Mutations in a minibinder designed against a group 1 truncated hemoglobin

The target is the group 1 truncated hemoglobin of Croceicoccus mobilis.

Target sequence: MAQSMFEKYGGFAEVRKVVSAFYDEVLDDNLLQRHFVGVNMRQLIDHQTKMISSLLGGPAHLSKEELARAHRRREITEEDYDRLCDILDETLDDAGFEDADRDAVVREVENLRSFIVE

Starting binder sequence: SEEEEEEAIEEVFEIFKEAMETGDEGEGFEKLKEVIRNNPGMSRPQYLIVFFLALLFFFLFYLRFNN

The two are predicted to dock like this:
């Protein structure tokens, strides 16, 4: 009877739905969309859905090559980060996070800012 | 326990920071899986937090390393 939290919350379909909704908002953002010019968004969303699902206990398996992609470094600006935080907060609200849980995520996201933004 | 959950989240955060510095998504992913595997009793709020932190991580990793 023990159902993983991954399966309890809708499995792959729910993860994909949330990931897709997040990227829809990113692509609607005039600033953040510039990072995704020429990107196959279906493949990106599918890839990240698999990674998150696997991470959270789903059955997806990724090869070492799929996991080991590192590419050119790109600057992430304060404004990029501000837009990301707004989109993430909206996504958390839509996913039903209570205020305390949202505050915890926002705090962790703000702690990352200084290591991410150039 | 609460103490174990708090420690797990801190470890997840440190894994994210290291992966963003090195560009090694695969190593970061495997470390994250191990932390989650060692904390099988996550509450609903903890699961949702980890889920959205993972989404943020992969998004930021992509922004930094895949343009």
């Amino acid at each position: 009877m023990a159902q993983s939290m991954f399966e309890k919350y809708g499995g792959f379909a729910e993860v994909r739905k949330v990931v897709s909704a997040f990227y829809d908002e990113v692509l609607d953002d005039n600033l953040l969309q510039r990072h995704f010019v020429g990107v196959n968004m279906r493949q990106l969303i599918d890839h990240q859905t698999k990674m998150i699902s696997s991470l959270l206990g789903g059955p997806a398996h990724l090869s070492k090559e799929e996991l080991a992609r590192a590419h050119r470094r790109r600057e992430i600006t304060e404004e990029d980060y501000d837009r990301l935080c707004d989109i993430l907060d909206e996504t958390l609200d839509d996913a039903g996070f209570e205020d305390a849980d949202r505050d915890a995520v926002v705090r962790e996201v703000e702690n990352l800012r200084s290591f991410i933004v150039e | 326990s609460e103490e174990e959950e708090e420690e797990a989240i801190e470890e997840v955060f440190e894994i994210f920071k290291e992966a963003m510095e090195t560009g090694d998504e695969g190593e970061g992913f495997e470390k994250l899986k191990e932390v989650i595997r060692n904390n099988p009793g996550m509450s609903r709020p903890q699961y949702l937090i980890v889920f959205f932190l993972a989404l943020l991580f992969f998004f930021l990793f992509y922004l930094r390393f895949n343009n």

All structures and binding outcomes described here come from calculation, and none has been measured.

The binder mutations R37->K/R44->E/Y47->F/F65->Y are predicted to be harmful relative to the starting design, which remains the parent. In the parent, helix 2 residue R37 has no lasting contact with the target. On helix 3, R44 rests against target Y9, Y47 against target M5, F6, Y9 and L56, and F65 against target R73. The variant cannot be placed reliably on the target, and the effects of its charge reversal and smaller substitutions cannot be separated.

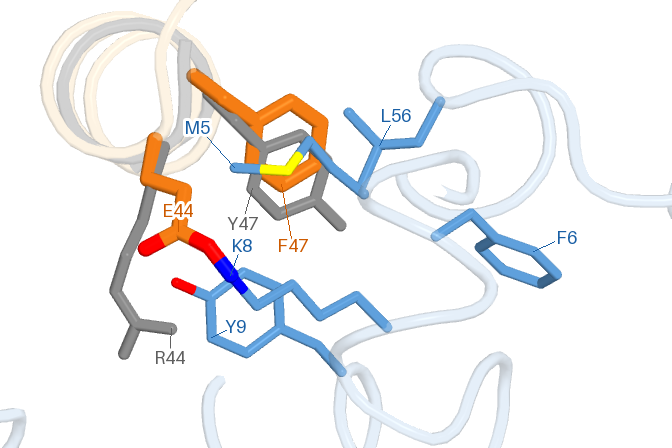
Binder mutations Y47->F and R44->E near target M5, F6, K8, Y9 and L56, with old side chains in gray, new ones in orange and target residues in blue. Throughout, dashed lines are the polar contacts of just the one model drawn; the text follows the consensus of the predictions, so the two can differ.

L48->F, on binder helix 3, leaves computed binding about level and is not kept. The leucine contacts target F97, and the larger ring reaches target Y9 as well. Elsewhere, binder R64 and N66 lose their packing against target R73 and H71, respectively, which may offset the added contact.

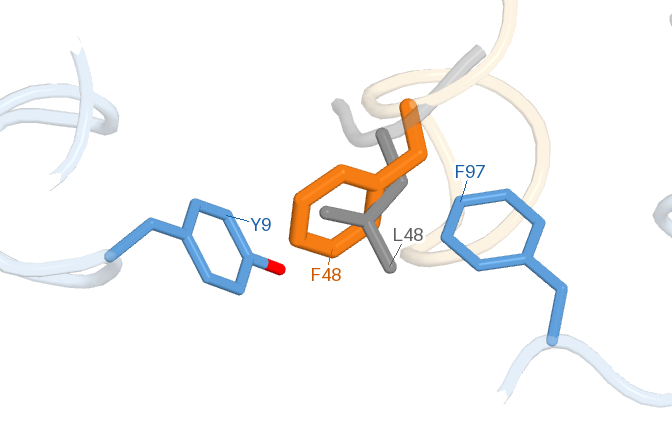
Binder mutation L48->F with target Y9 and F97.

With P45->M, computed binding goes down, and the parent is retained. Binder P45, early in helix 3, only grazes target D101, and the methionine variant has no well-defined binding position. So slight a contact does not explain the loss, though proline may help to shape the start of the helix.

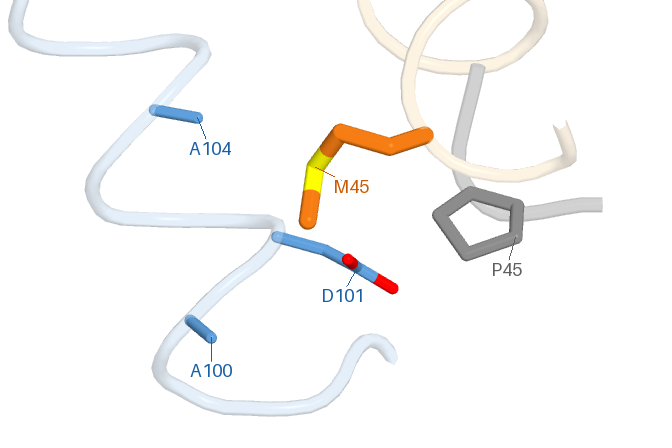
Binder mutation P45->M with target A100, D101 and A104.

F29->I/F59->Y is strongly disfavored by the calculation and is discarded. In the parent, F29 on helix 2 covers target M51, S54, L55 and L67, while F59 on helix 3 sits among target F22, Y23, V26, F36 and L84. The variant yields no dependable complex. Isoleucine may cover too little of the first patch, or the tyrosine hydroxyl may fit poorly in the largely nonpolar second one.

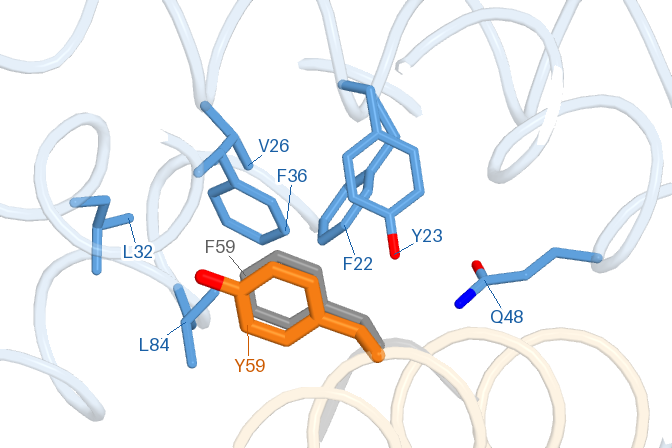
Binder mutation F59->Y among target F22, Y23, V26, F36 and L84.

The helix 3 variant R44->D/F52->R/L55->N/R64->K ranks lower than the parent and is dropped. Its placement is uncertain, but the old contacts suggest a cause. Binder F52 lies against target V18, L88, L92 and F97, and binder L55 against target V19, F22 and I52, both costly surroundings for a charged or polar group. The variant also alters binder R44, beside target Y9, and binder R64, which hydrogen-bonds to the backbone of target I116, so no single mutation can be blamed.

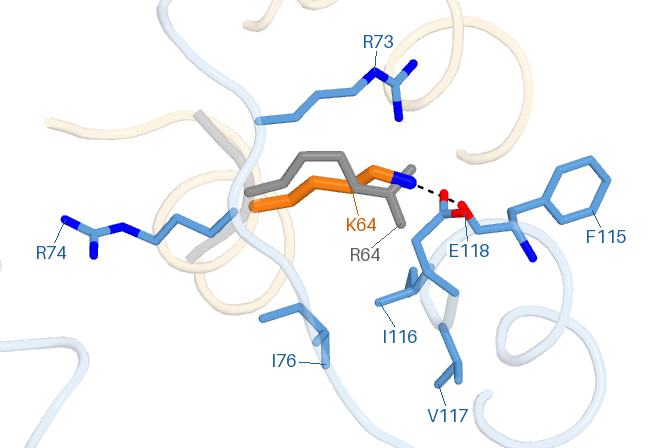
Binder mutation R64->K with target R73, R74, I116 and E118.

E25->V is expected to give a much weaker binder, so the glutamate stays. This helix 2 residue lies against target M51 in the parent, and with valine no convincing arrangement of the two proteins emerges. That contact hardly accounts for so large an effect. One possibility is that valine, which branches close to the backbone, disturbs the beginning of the helix.

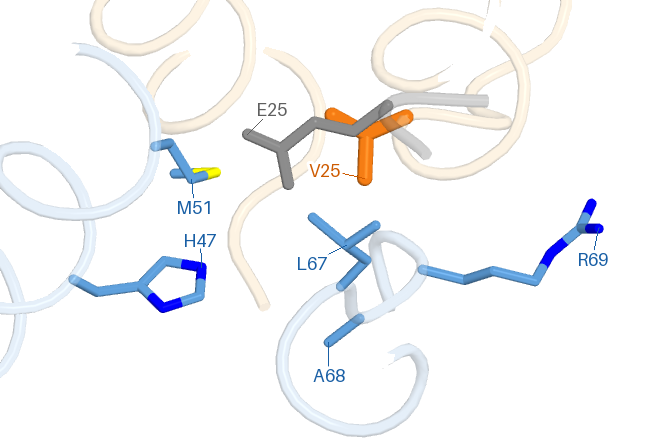
Binder mutation E25->V near target H47, M51, L67 and A68.

F13->Q, on binder helix 1, is predicted to be helpful and becomes the new parent. The phenylalanine leans on target E108, N111 and L112, a partly polar patch. Glutamine keeps the L112 contact and hydrogen-bonds to both the side chain and the backbone of target E108. These bonds apparently outweigh the loss of the ring and of a backbone hydrogen bond between binder G26 and target L67.

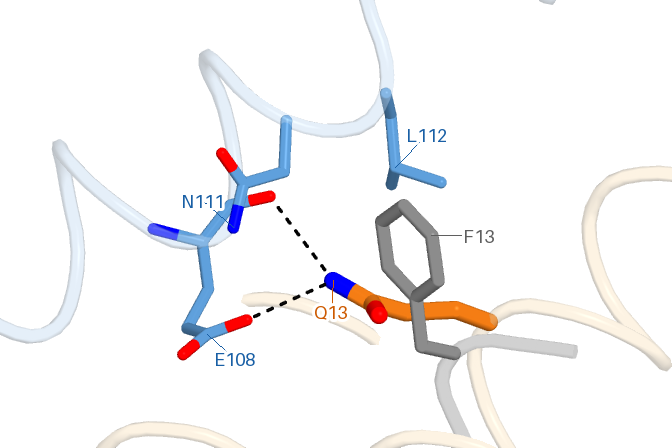
Binder mutation F13->Q with target E108, N111 and L112.

Computed binding falls with L60->F/F65->Y, and neither helix 3 mutation is kept. Binder L60 contacts target I76, L84 and I116, to which phenylalanine adds target Y81. Tyrosine at binder position 65 settles against target R73, which F65 only brushes in this parent. Binder L56 also gains contact with target F22, but binder F58 loses its backbone hydrogen bond to target Q48. The bulkier side chains may shift the helix at a cost that the added packing does not repay.

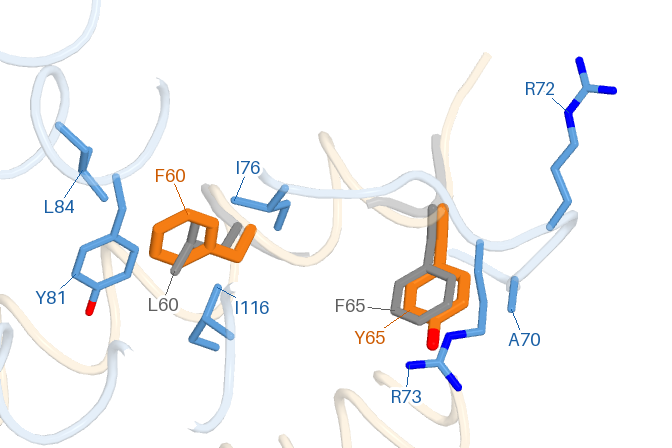
Binder mutations L60->F and F65->Y with target R73, I76, Y81, L84 and I116.

F16->Q/R44->K/L48->I/L63->I is favored by the calculation, and all four mutations pass into the parent. On helix 1, Q16 gives up most of the phenylalanine's contact with target L112 and I116. On helix 3, K44 and I48 preserve the contacts with target Y9 and with target F97 and D101, while I63 adds target I76 to its neighbors H35 and F36. Binder E25 gains a hydrogen bond to the backbone of target A68, and binder I49 loses contact with target V105. The benefit can be credited only to the whole set.

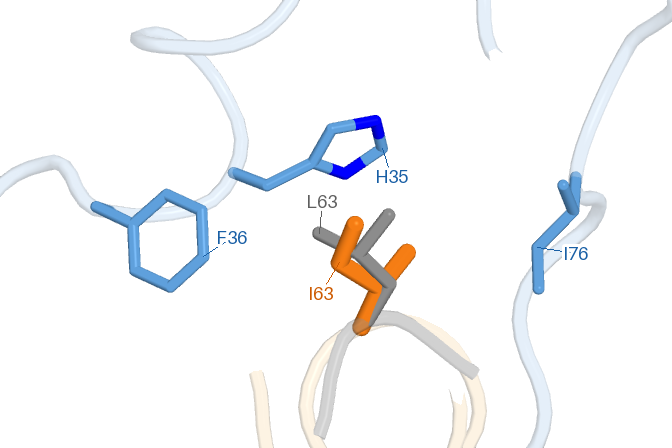
Binder mutation L63->I with target H35, F36 and I76.

L32->M, on binder helix 2, ranks higher and is carried forward. Both side chains lie against target L55, so the contacts offer no clear explanation. Methionine is also nonpolar but more flexible, and it may fit more easily between the binder's helices and the target.

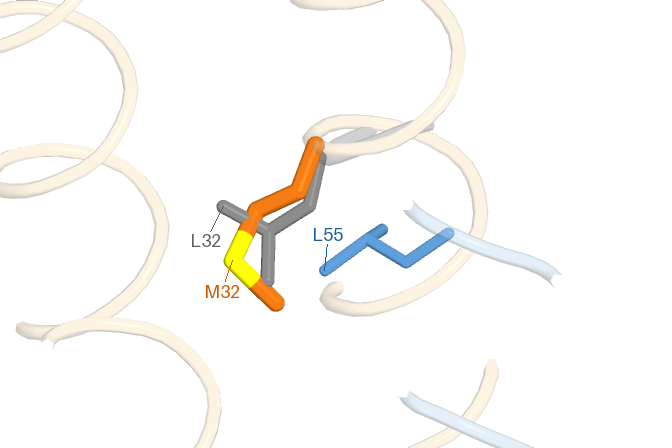
Binder mutation L32->M beside target L55.

E6->Q/L56->V is expected to be a stronger binder and replaces the parent. Binder E6, on helix 1, makes no persistent contact, whereas Q6 lightly touches target E108 and removes a negative charge from its vicinity. On helix 3, V56 keeps the leucine's contacts with target L84 and V109 and adds target L88, while binder L53 now reaches target V109. The smaller side chain may let the helix sit closer, but either mutation could supply the gain.

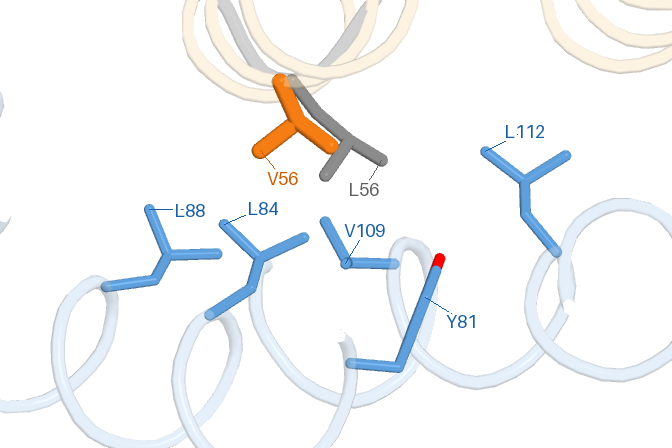
Binder mutation L56->V with target L84, L88 and V109.

For D24->W/Y47->Q/I49->P/F58->A, computed binding drops sharply, and the variant is rejected. No trustworthy complex is obtained. The binder's loop residue D24 has no regular target partner, but the other mutations all affect helix 3 contacts. They remove the ring of Y47 from target M5, F6, Y9 and L56, strip that of F58 from target Q48, M51 and I52, and put proline where I49 meets target A104 and E108. Lost packing and a distorted helix are both plausible causes.

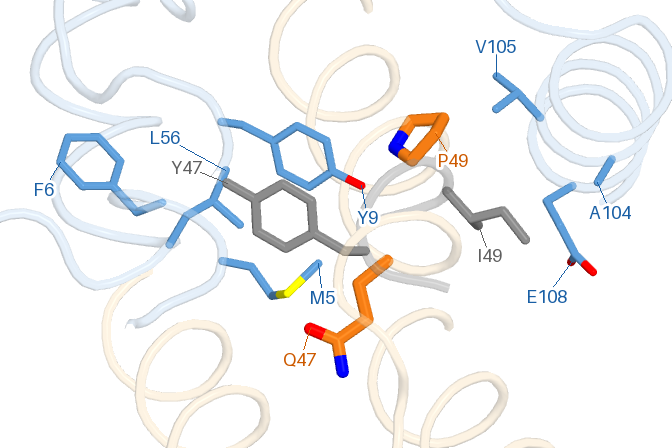
Binder mutations I49->P and Y47->Q, overlaid on the parent's pose, with target M5, F6, Y9, L56, A104 and E108.

M32->K is predicted to be very harmful, and methionine is retained. Binder M32 has only marginal contact with target L55 in the current parent, yet the lysine variant finds no clear position on the target. Since both leucine and methionine are accommodated here, the likely problem is a charge in nonpolar surroundings, perhaps including the binder's own core.

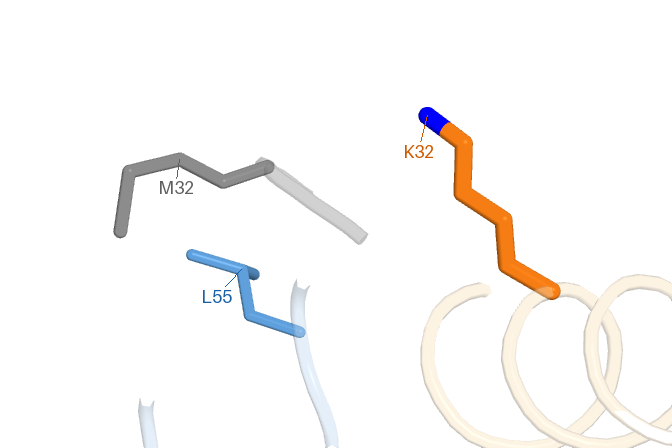
Binder mutation M32->K, overlaid on the parent's pose, beside target L55.

I9->V, on binder helix 1, ranks about the same as the parent and is not adopted. The shorter valine keeps only a trace of the isoleucine's contact with target E108, and binder N67 loses its packing against target R74. Neither contact appears to contribute much.

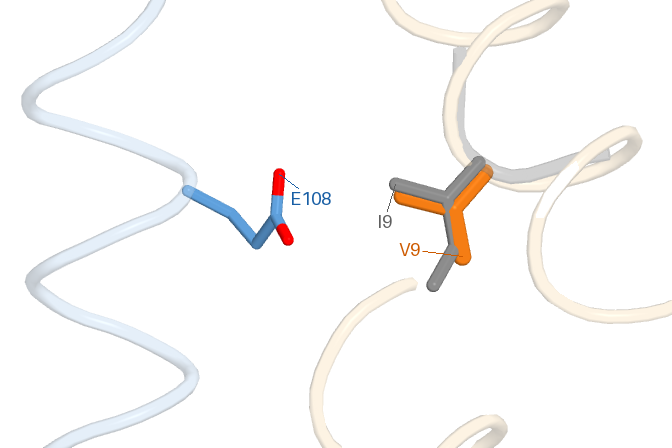
Binder mutation I9->V beside target E108.

The charge reversal K44->E is predicted to be harmless but brings no gain, so lysine stays. Binder K44 lies along target M5 and Y9, while glutamate makes no sustained contact. This end of helix 3 seems tolerant, which suggests that the loss in the first variant, where E44 also appears, involves its other mutations.

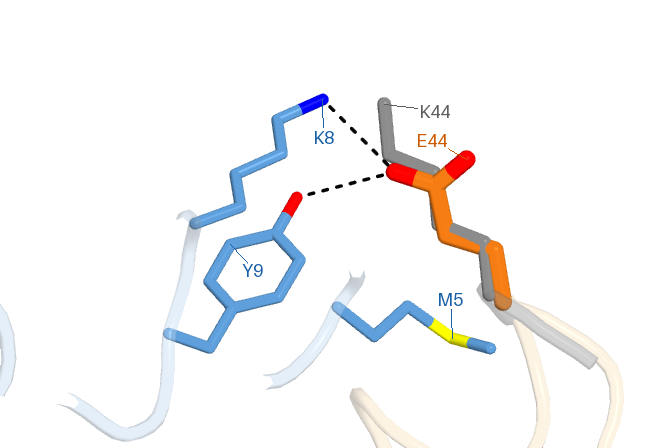
Binder mutation K44->E with target M5, K8 and Y9.

I9->L/Q13->E/L60->F/F65->Y is disfavored by the calculation and leaves the parent in place. Binder L9 keeps the contact with target E108, but E13 loses the glutamine's hydrogen bonds to that residue and brings a like charge close to it. Binder F60 again adds target Y81, and Y65 keeps the contacts with target A70 and R73. Binder L53 newly touches target L112, and binder N67 gains a backbone hydrogen bond to target R72. Repulsion at position 13 is a reasonable suspect, although L60->F/F65->Y already ranks lower without it.

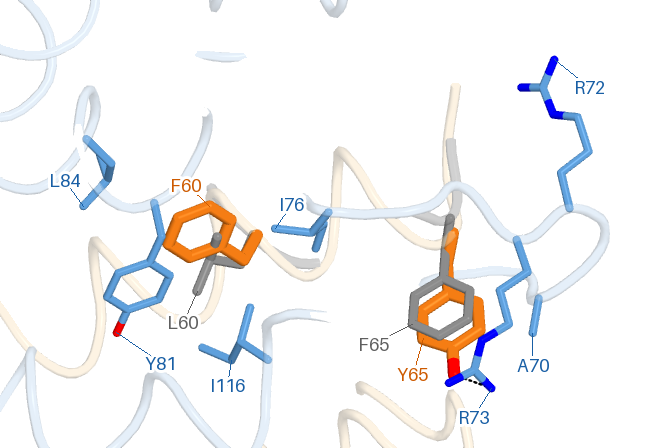
Binder mutations L60->F and F65->Y with target A70, R73, I76, Y81, L84 and I116.

F65->L gives a weaker binder in the prediction and is not retained. At the end of helix 3, the phenylalanine rests on target A70 and R73, whereas leucine merely skims target A70, H71 and R72. Binder E25 also loses its packing and hydrogen bond with target A68. The flat ring probably helps to hold this target loop against the binder.

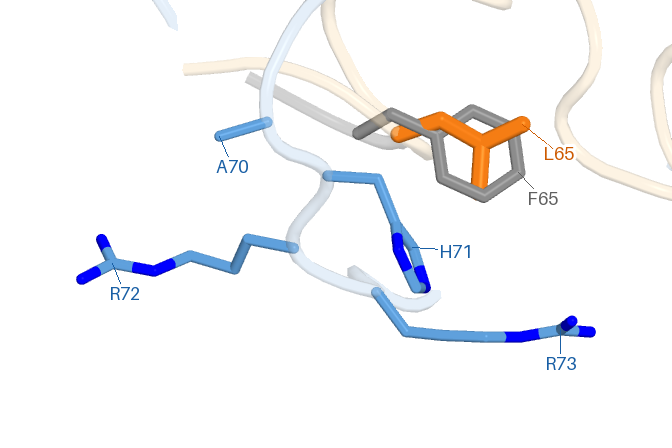
Binder mutation F65->L with target A70, H71, R72 and R73.

The best design overall carries E6->Q/F13->Q/F16->Q/L32->M/R44->K/L48->I/L56->V/L63->I. It ranks far above the starting design, and its interface is predicted with confidence.

Final binder sequence: SEEEEQEAIEEVQEIQKEAMETGDEGEGFEKMKEVIRNNPGMSKPQYIIVFFLALVFFFLFYIRFNN

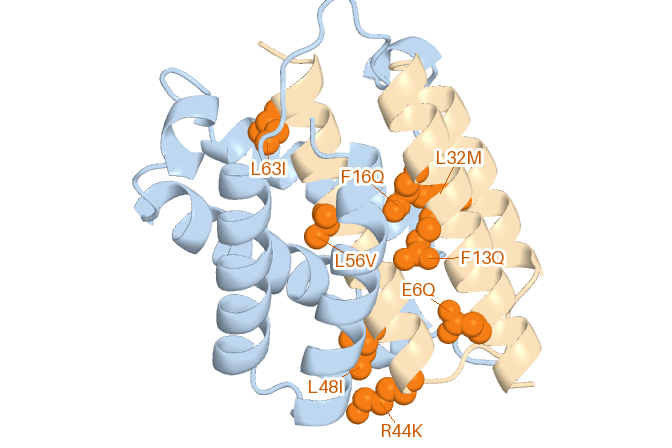
The final complex, with the target in pale blue, the binder in pale orange and side chains that differ from the start as orange spheres.

For this target, the predictions favor a long, largely nonpolar helix 3. Aromatic residues at binder positions 47, 51, 52, 58, 59 and 62, with aliphatic ones at 55, 56, 60 and 63, cover a hydrophobic surface that includes target V18, F22, F36, I52, L84 and L88. Binder F29 adds a patch around target M51 and L55. These preferences rest on modelled contacts and combined mutations. Single mutations support a neutral hydrogen-bonding glutamine at binder position 13, facing target E108, along with methionine at 32, glutamate over valine at 25, proline over methionine at 45 and phenylalanine over leucine at 65. Binder positions 9, 44 and 48 tolerate some change.

The calculations argue against lysine at binder position 32 and against the bulkier F60/Y65 pair. Less directly, they also disfavor polar groups in the hydrophobic face of helix 3, proline within that helix, removal of its aromatic rings, and a negative charge beside target E108.